The target is a PqqD family peptide modification chaperone from Bacteria, a family known for holding a precursor peptide while enzymes modify it. The binder is a nanobody of 113 residues. Every structure and every verdict on binding here is computed; nothing has been measured.

Target sequence: MGKLTRNPSVNWRVETHREERALEALLDPEREGEDLETGTVGTVTLLSDGVMHQLNLMGGEIWKLCDGSLDRNGILDSLMQTFEADRQTVKEDLDEFLSDMIRRGLMHEGK

Starting nanobody: QVQLQESGGGLVQAGGSLRLSCAASGNVDIRKRMGWYRQAPGKEREFVAAIVGGVATEYADSVKGRFTISRDNAKNTVYLQMNSLKPEDTAVYYCASGGDRYWGQGTQVTVSS

Modelled complex:
């Protein structure tokens, strides 16, 4: 499994206000059962070919980790240190996201 | 056998809202890329929105800020919440599974001025 690298021609930004709000919700000890899939808050935005991609907190972390230094397992391990979620569920979501981004040329998986 | 079934379309006044549902059945895995497309009479089918894994949503420029895609894994259903509707949103809306290449039959949305 090769290292994951963002396509450098993709424009992206961190939505700092949304990211701060998402982190506060994640770290709130009174938070109950926040569903990662209901993440309508776009913490990182990608702009490519007339499409706006809104990544939730986990998606934004994945995108940031794809700097050429980690393979899929390294990314998964890093996510498991930040998010209290089922490892297999996170792995399935990570694999689908990475495969889709690679297929569309927004990301590259090296050897 | 029907793999994707859209519902929730109808007639609505400009500025109104509708929520479309796409119920998936059979071998359709909604954890893969799921999308909404639309086709107005005499026009080509165009991308509206997609959801990819539990982590990313995508929107065409023409609908960003007004439409929200979401999913409910327990119900095996994908939704498109459409707010601030405009007459140019009038179209047949289709749900599609990008990984499985399944398309629904479509649901008509008509926005009157």
């Amino acid at each position: 499994m090769g290292k994951l690298t963002r396509n450098p021609s993709v424009n992206w930004r961190v939505e700092t206000h949304r990211e701060e709000r998402a982190l506060e919700a994640l770290l709130d000890p009174e938070r109950e059962g926040e569903d990662l899939e209901t993440g309508t808050v776009g913490t990182v935005t990608l702009l490519s070919d007339g499409v706006m991609h809104q990544l939730n907190l986990m998606g934004g972390e994945i995108w940031k980790l794809c700097d050429g230094s980690l393979d899929r397992n390294g990314i998964l391990d890093s996510l498991m240190q930040t998010f209290e979620a089922d490892r297999q569920t996170v792995k399935e979501d990570l694999d689908e996201f990475l495969s889709d981004m690679i297929r569309r040329g927004l990301m590259h998986e090296g050897k | 056998q029907v793999q994707l079934q859209e519902s929730g379309g109808g007639l609505v006044q400009a500025g109104g809202s509708l929520r479309l549902s796409c119920a998936a059945s059979g071998n359709v895995d909604i954890r893969k890329r799921m999308g909404w497309y639309r086709q107005a009479p005499g026009k080509e089918r165009e991308f509206v929105a997609a959801i990819v894994g539990g982590v990313a949503t995508e929107y065409a420029d023409s609908v960003k800020g007004r439409f929200t895609i979401s999913r409910d894994n327990a119900k095996n259903t994908v939704y498109l919440q459409m707010n601030s509707l405009k007459p140019e949103d009038t179209a047949v809306y289709y749900c599609a599974s990008g990984g499985d290449r399944y398309w629904g039959q479509g649901t008509q949305v008509t926005v009157s001025s």

Residues are counted sequentially along each chain, not by an antibody numbering scheme.

In the starting design, the second binding loop (CDR2) does most of the work. Binder residues Val55, Thr57 and Tyr59 pair backbone to backbone with target Asn56, Gln54 and Met52, so the loop runs alongside a target strand. The first loop (CDR1) faces a target helix rich in charge: binder Arg31 forms a salt bridge with target Glu92, Lys32 lies against Glu96, and Arg33 bridges to Asp100. Framework residues such as Phe47 and Lys64 add contacts at the edge.

## Trial 1: Arg33 to Lys

Binder Arg33, in CDR1, makes a salt bridge with target Asp100 and a backbone hydrogen bond to Glu96, with the like charges of Arg103 and Arg104 nearby. Is a positive charge enough here, or does the kind of side chain matter?

The substitution is predicted to weaken binding, so Arg33 stays. The model gives no reliable placement for the variant, so its contacts cannot be read. Lysine keeps the charge but has a smaller charged group, which may hold the acidic helix less well.

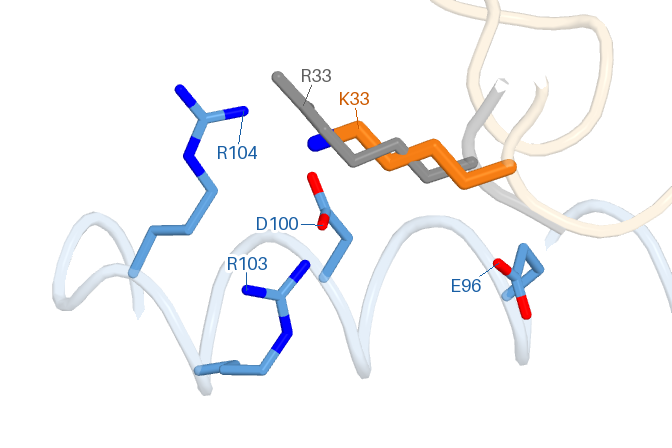
Arg33 to Lys, with target residues Glu96, Asp100, Arg103 and Arg104; the old side chain is gray, the new one orange and the target blue. Throughout, dashed lines are the polar contacts of just the one model drawn; the text counts only contacts that most of the models share.

## Trial 2: Lys32 to His

Next door, binder Lys32 rests against target Glu96. Can histidine, shorter and only partly charged, take over?

Predicted affinity is essentially unchanged, and the best design so far keeps Lys32. His32 still lies against Glu96 and now hydrogen-bonds to it, while binder Val52 also comes into contact with Glu96. Histidine probably suits an acidic neighbor about as well as lysine does.

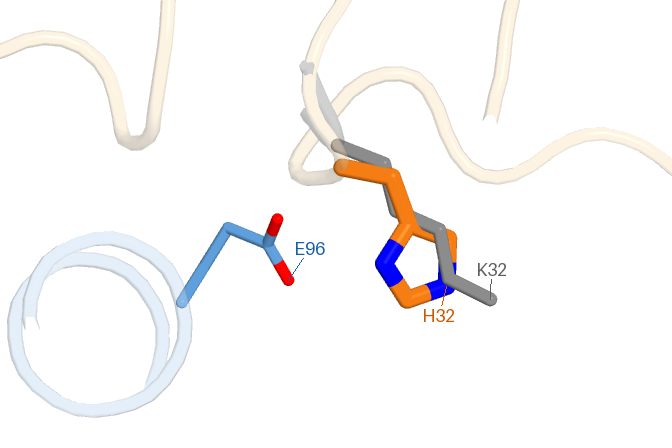
Lys32 to His beside target Glu96.

## Trial 3: Lys32 to Tyr

The same Lys32, the same neighbor Glu96, but now an aromatic replacement. What happens when the side chain is large and cannot carry a positive charge?

Tyr32 is expected to reduce affinity, and Lys32 is retained. No dependable pose emerges for this variant. A likely reason is that tyrosine, unlike lysine or histidine, has no positive charge to offer Glu96.

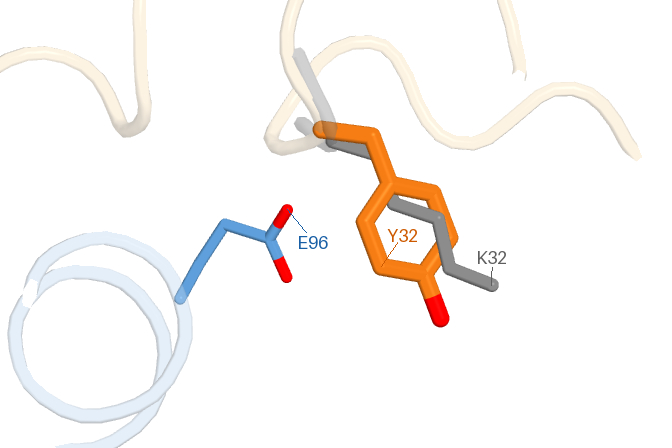
Lys32 to Tyr beside target Glu96.

## Trial 4: Ala56 to Asp

Binder Ala56, in CDR2, touches only target Phe97. Would an acidic side chain find a partner here, or suffer from the nearby Asp100?

A gain in binding is predicted, and Asp56 is carried forward in the best design so far. It hydrogen-bonds to target His53 and lies against His53, Leu55 and Phe97, though its charge does sit near that of Asp100. The new bond to His53, which alanine cannot make, plausibly outweighs that repulsion.

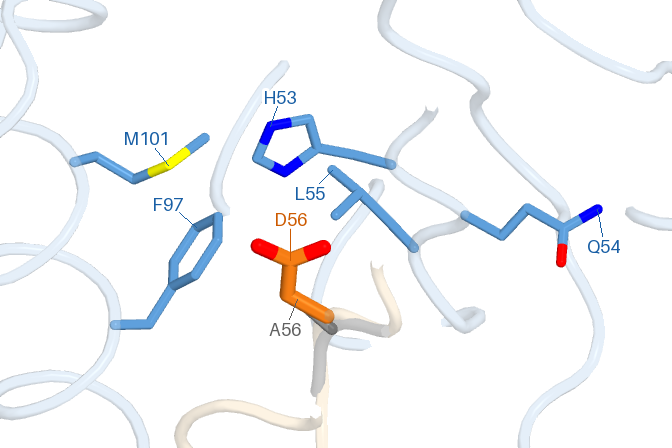
Ala56 to Asp, with target residues His53, Gln54, Leu55, Phe97 and Met101.

## Trial 5: Arg33 to Phe

Return to binder Arg33, with its salt bridge to target Asp100 and its backbone hydrogen bond to Glu96. Could a flat, greasy ring replace it?

Phe33 is expected to make a much weaker binder, and the substitution is dropped. The variant cannot be placed with any confidence. Phenylalanine brings no charge to a spot flanked by two acids, which probably costs more than its ring can repay.

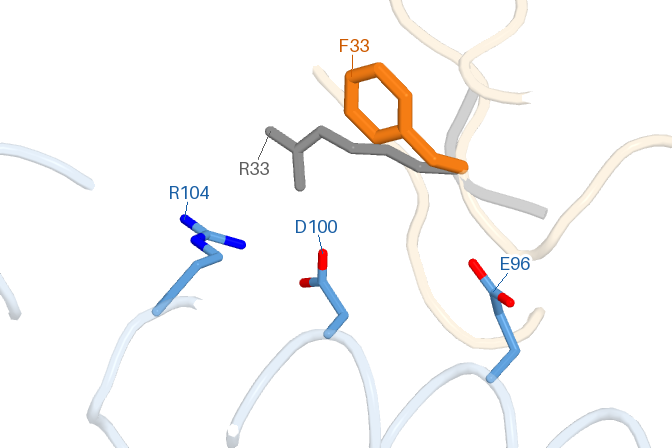
Arg33 to Phe, laid onto the earlier design's pose, with target residues Glu96, Asp100 and Arg104.

## Trial 6: Gly53 to Asn

Binder Gly53, in CDR2, only grazes target Asp93 and Glu96. Is there room to add a polar side chain that might reach them?

The predicted effect is strongly negative, and Gly53 remains. With no trustworthy pose, the contacts cannot say why. One possibility is that any side chain is too bulky where the loop passes close to the helix.

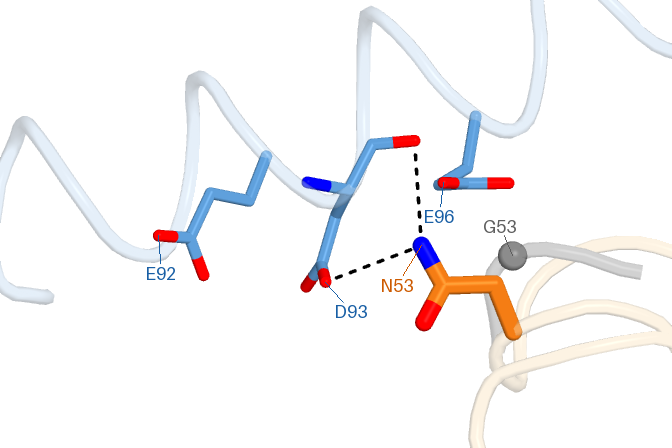
Gly53 to Asn, with target residues Glu92, Asp93 and Glu96.

## Trial 7: Thr57 to Leu

Binder Thr57, in CDR2, pairs with target Gln54 through its backbone, and its side chain adds a hydrogen bond to Gln54's backbone. What if that side-chain bond is traded for a larger, greasy group?

Binding is predicted to strengthen, so Leu57 joins Asp56 in the best design so far. The backbone pairing survives, and Leu57 now covers target Thr40 and Gln54. Binder Thr68 also reaches Thr40, while a salt bridge from binder Arg31 to Asp93 disappears. The wider surface covered by leucine may more than repay the lost hydrogen bond.

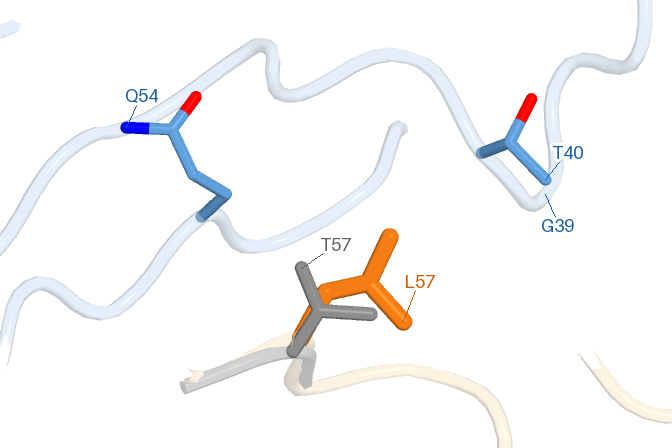
Thr57 to Leu, with target residues Gly39, Thr40 and Gln54.

## Trial 8: Asp56 to Glu

Binder Asp56 hydrogen-bonds to target His53 and touches Leu55 and Phe97. Does one more carbon in the side chain, with the same charge, make a difference?

A large loss is predicted, and Asp56 stays. Yet Glu56 shows the same listed contacts as aspartate, including the nearness to Asp100; the only recorded loss is binder Val52's contact with Glu96. The contacts do not explain so large an effect.

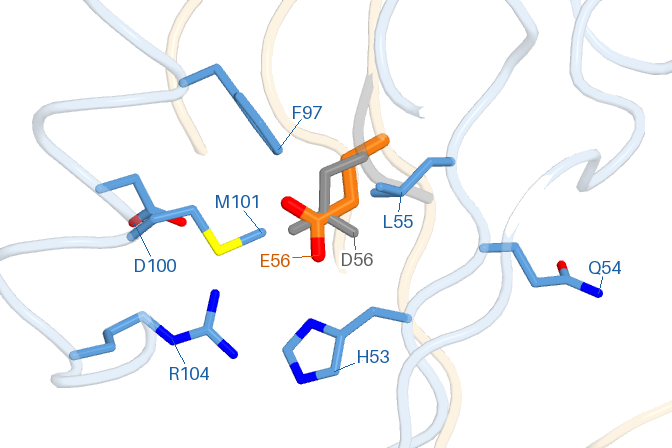
Asp56 to Glu, with target residues His53, Gln54, Leu55, Phe97, Asp100, Met101 and Arg104.

## Trial 9: Asp56 to Ile

Target Leu55 and Phe97 are greasy neighbors of binder Asp56, while His53 is its hydrogen-bonding partner. Which matters more if the side chain becomes isoleucine?

Ile56 is expected to bind far more weakly, and it is not kept. Its position cannot be modelled reliably. Isoleucine cannot hydrogen-bond to His53, a probable part of the cost, although the glutamate variant suggests that keeping this bond is not enough by itself.

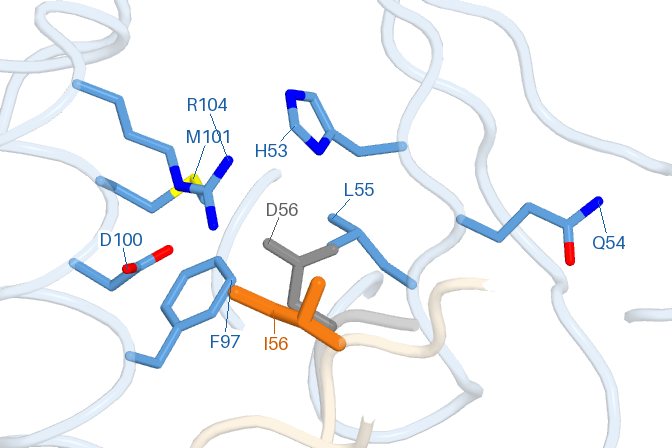
Asp56 to Ile, with target residues His53, Gln54, Leu55, Phe97, Asp100, Met101 and Arg104.

## Trial 10: Val55 to Trp

Binder Val55 pairs by backbone with target Asn56, and its side chain nestles among Asn56, Met58, Gly59 and Phe97. Would a much larger aromatic group fill this place better?

Affinity is expected to fall sharply, and Val55 is retained. Trp55 keeps the backbone pairing but leaves Met58 and Gly59 for Asp93 and Glu96. Elsewhere, Arg31 loses its salt bridge with Glu92, Lys32 its contact with Glu96, and Arg33 its backbone hydrogen bond to Glu96. Tryptophan is probably too bulky here and disturbs CDR1's hold on the helix.

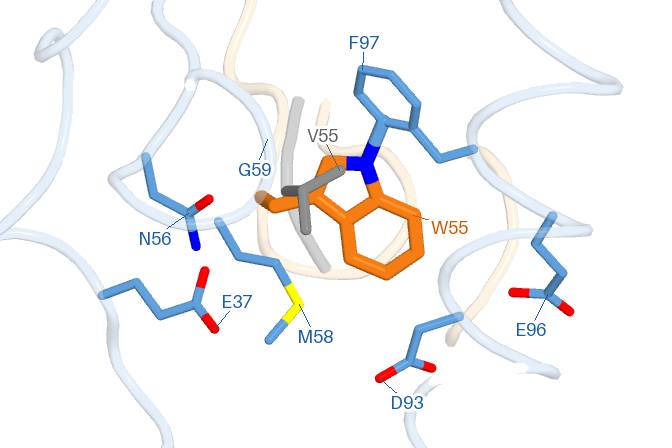
Val55 to Trp, with target residues Glu37, Asn56, Met58, Gly59, Asp93, Glu96 and Phe97.

## Trial 11: Val55 to Asn

Now binder Val55, with the same neighbors, gives way to a side chain of similar size but polar character. Does size alone secure the fit?

Asn55 is predicted to weaken binding greatly, leaving the best design so far as it was. No credible pose is available. Asparagine likely sits poorly beside greasy Met58 and Phe97.

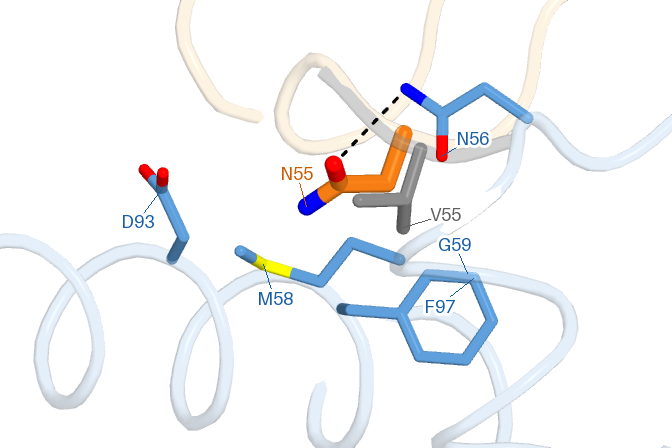
Val55 to Asn, with target residues Asn56, Met58, Gly59, Asp93 and Phe97.

## Trial 12: Val55 to Arg

Acidic residues are plentiful on the target helix near binder Val55. Could a long, positively charged side chain exploit them from this position, at the price of valine's contacts with Met58, Gly59 and Phe97?

The prediction is a heavy loss, and Val55 holds its place. The modelled variant has no settled position to interpret. Arginine is both large and charged, and either trait could spoil a snug, mostly greasy fit.

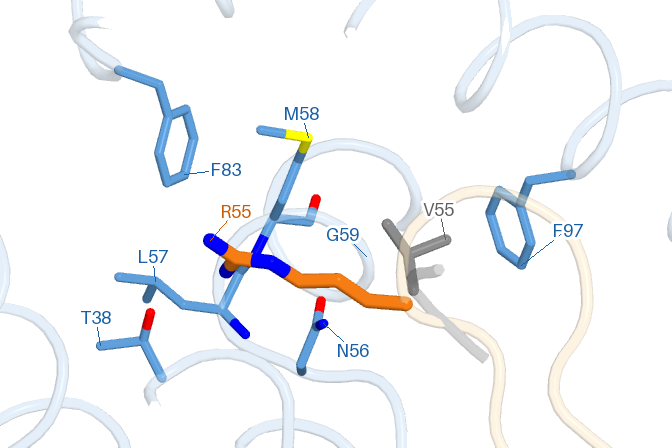
Val55 to Arg, laid onto the earlier design's pose, with target residues Thr38, Asn56, Leu57, Met58, Gly59, Phe83 and Phe97.

## Trial 13: Tyr59 to Arg

Binder Tyr59, at the end of CDR2, pairs by backbone with target Met52 and lays its side chain against Gln54. Can arginine do the same job with a hydrogen bond?

Arg59 is expected to be a far weaker binder, and Tyr59 stays. The backbone pairing persists and Arg59 does hydrogen-bond to Gln54, but binder Leu57 loses its contact with that residue. The new bond seemingly fails to replace the packing of tyrosine's ring.

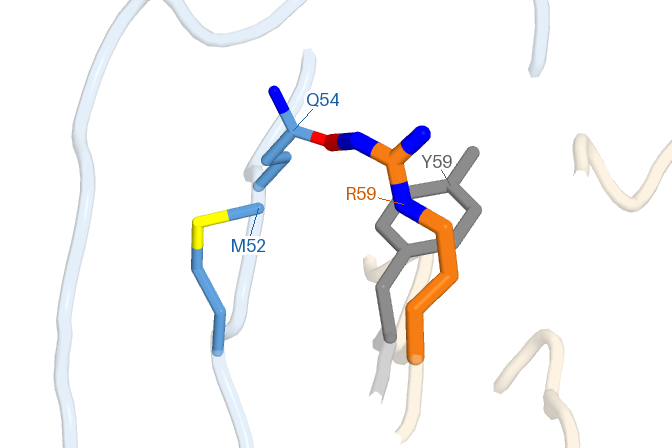
Tyr59 to Arg, with target residues Met52 and Gln54.

## Trial 14: Glu58 to Asn

Binder Glu58 forms a salt bridge with target Arg104, hydrogen-bonds to His53 and lies against Val51, with Asp100's like charge close by. What if it becomes shorter and neutral?

A severe loss of affinity is predicted, and Glu58 is kept. Asn58 makes only slight contact with His53. Losses spread further: Arg33's backbone hydrogen bond to Glu96, Val52's contact with Glu96 and Leu57's with Gln54. Asparagine is probably too short to reach the partners glutamate had.

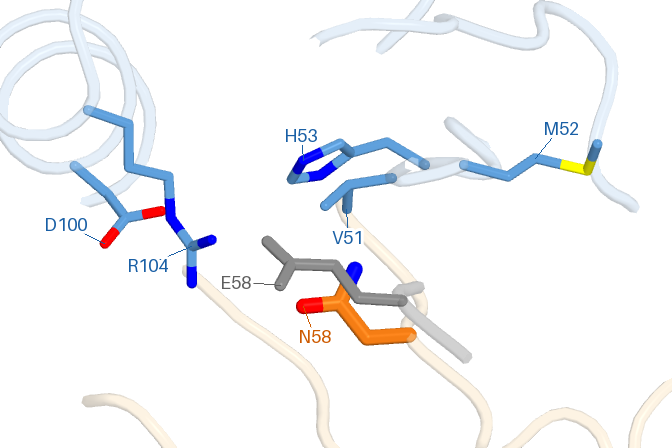
Glu58 to Asn, with target residues Val51, Met52, His53, Asp100 and Arg104.

## Trial 15: Tyr59 to Asp

Binder Tyr59 again, with its ring against target Gln54 and its backbone paired with Met52. Would a small acidic side chain serve?

The predicted effect is strongly negative, and the substitution goes no further. The variant's pose is too uncertain to describe. Like arginine, aspartate lacks the aromatic ring, which appears to matter here.

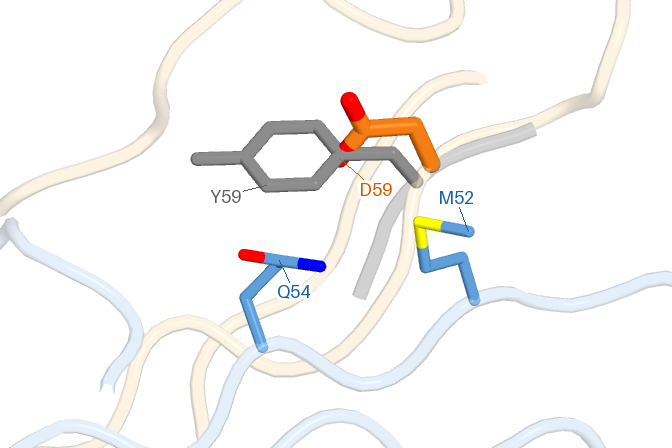
Tyr59 to Asp, laid onto the earlier design's pose, with target residues Met52 and Gln54.

## Trial 16: Lys32 to Tyr

This substitution has been seen before, but the design around it now carries Asp56 and Leu57. Does binder Tyr32 fare differently against target Glu96, where Lys32 rests?

Once more it is predicted to weaken binding, and Lys32 remains. This time the pose is readable: Tyr32 does lie against Glu96. Contact alone seems insufficient, consistent with a preference for a side chain that can be positively charged.

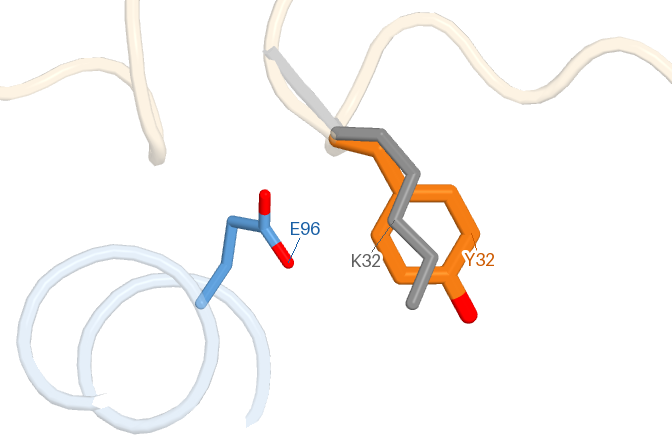
Lys32 to Tyr beside target Glu96, in the design carrying Asp56 and Leu57.

## Trial 17: Asp56 to Tyr

Tyrosine can hydrogen-bond and also offers a broad ring. Could it improve on binder Asp56, which bonds to target His53 and touches Leu55 and Phe97?

Tyr56 is expected to reduce affinity severely, so Asp56 survives. The bond to His53 and the neighboring contacts remain, and Arg104 is added. However, Arg33 loses its backbone hydrogen bond to Glu96, and Val52 its contact there. Tyrosine's bulk may push the loops out of their best arrangement.

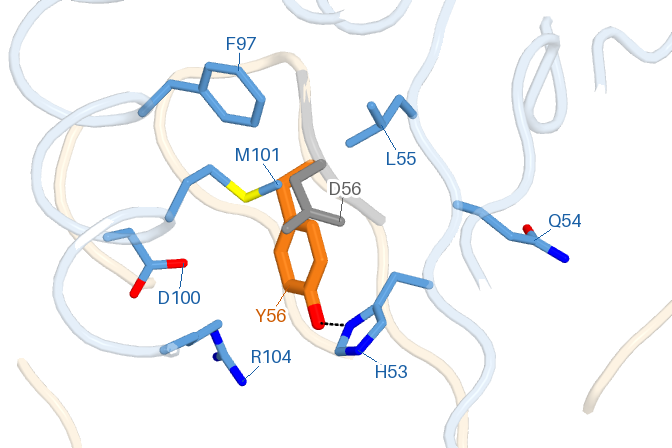
Asp56 to Tyr, with target residues His53, Gln54, Leu55, Phe97, Asp100, Met101 and Arg104.

## Trial 18: Glu58 to Gln

Binder Glu58 has a salt bridge with target Arg104 and a hydrogen bond to His53, but sits near the like charge of Asp100. What does removing the charge do when the length is preserved?

Predicted binding improves, and Gln58 enters the best design so far. It still lies against Val51 and His53, and it hydrogen-bonds to both Asp100 and Arg104, giving up the salt bridge and the bond to His53. A neutral side chain of the same length likely avoids repulsion from Asp100 while still reaching Arg104.

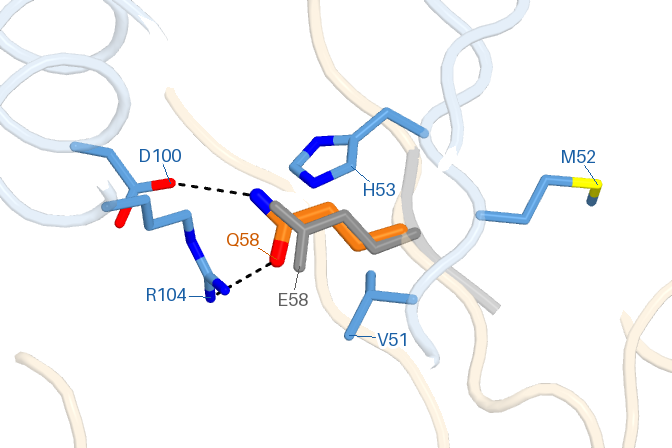
Glu58 to Gln, with target residues Val51, Met52, His53, Asp100 and Arg104.

## What this target wants from a binder

The overall best design carries Asp56, Leu57 and Gln58, and is predicted to bind far more strongly than the starting nanobody.

Final nanobody: QVQLQESGGGLVQAGGSLRLSCAASGNVDIRKRMGWYRQAPGKEREFVAAIVGGVDLQYADSVKGRFTISRDNAKNTVYLQMNSLKPEDTAVYYCASGGDRYWGQGTQVTVSS

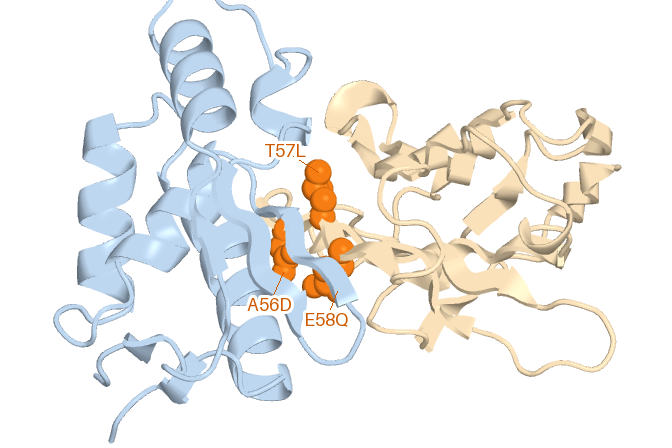
The whole final complex, with the target pale blue, the binder pale orange and the side chains that differ from the start shown as orange spheres.

The predictions favor a CDR2 that runs along the target strand from Met52 to Asn56, with each side chain closely matched to its neighbors. Position 55 wants a compact, greasy valine; bulky, polar and charged replacements all do badly. Position 56 wants aspartate in particular: alanine is weaker, and glutamate, isoleucine and tyrosine are far worse, even where the bond to His53 remains. Position 57 gains from leucine's greasy cover over Thr40 and Gln54. Position 58 wants glutamine's length without a charge, since asparagine falls short and glutamate is weaker. Position 59 favors tyrosine over the two charged side chains tried.

In CDR1, the acidic helix favors arginine at position 33, where lysine is worse and phenylalanine much worse. At position 32, lysine and histidine are nearly equal, while tyrosine loses both times. Gly53 is best left alone, though only asparagine tests it.

Each trial changes one residue, so each predicted effect belongs to that substitution in its current design. The reasons remain inferences, and new contacts alone do not guarantee a predicted gain.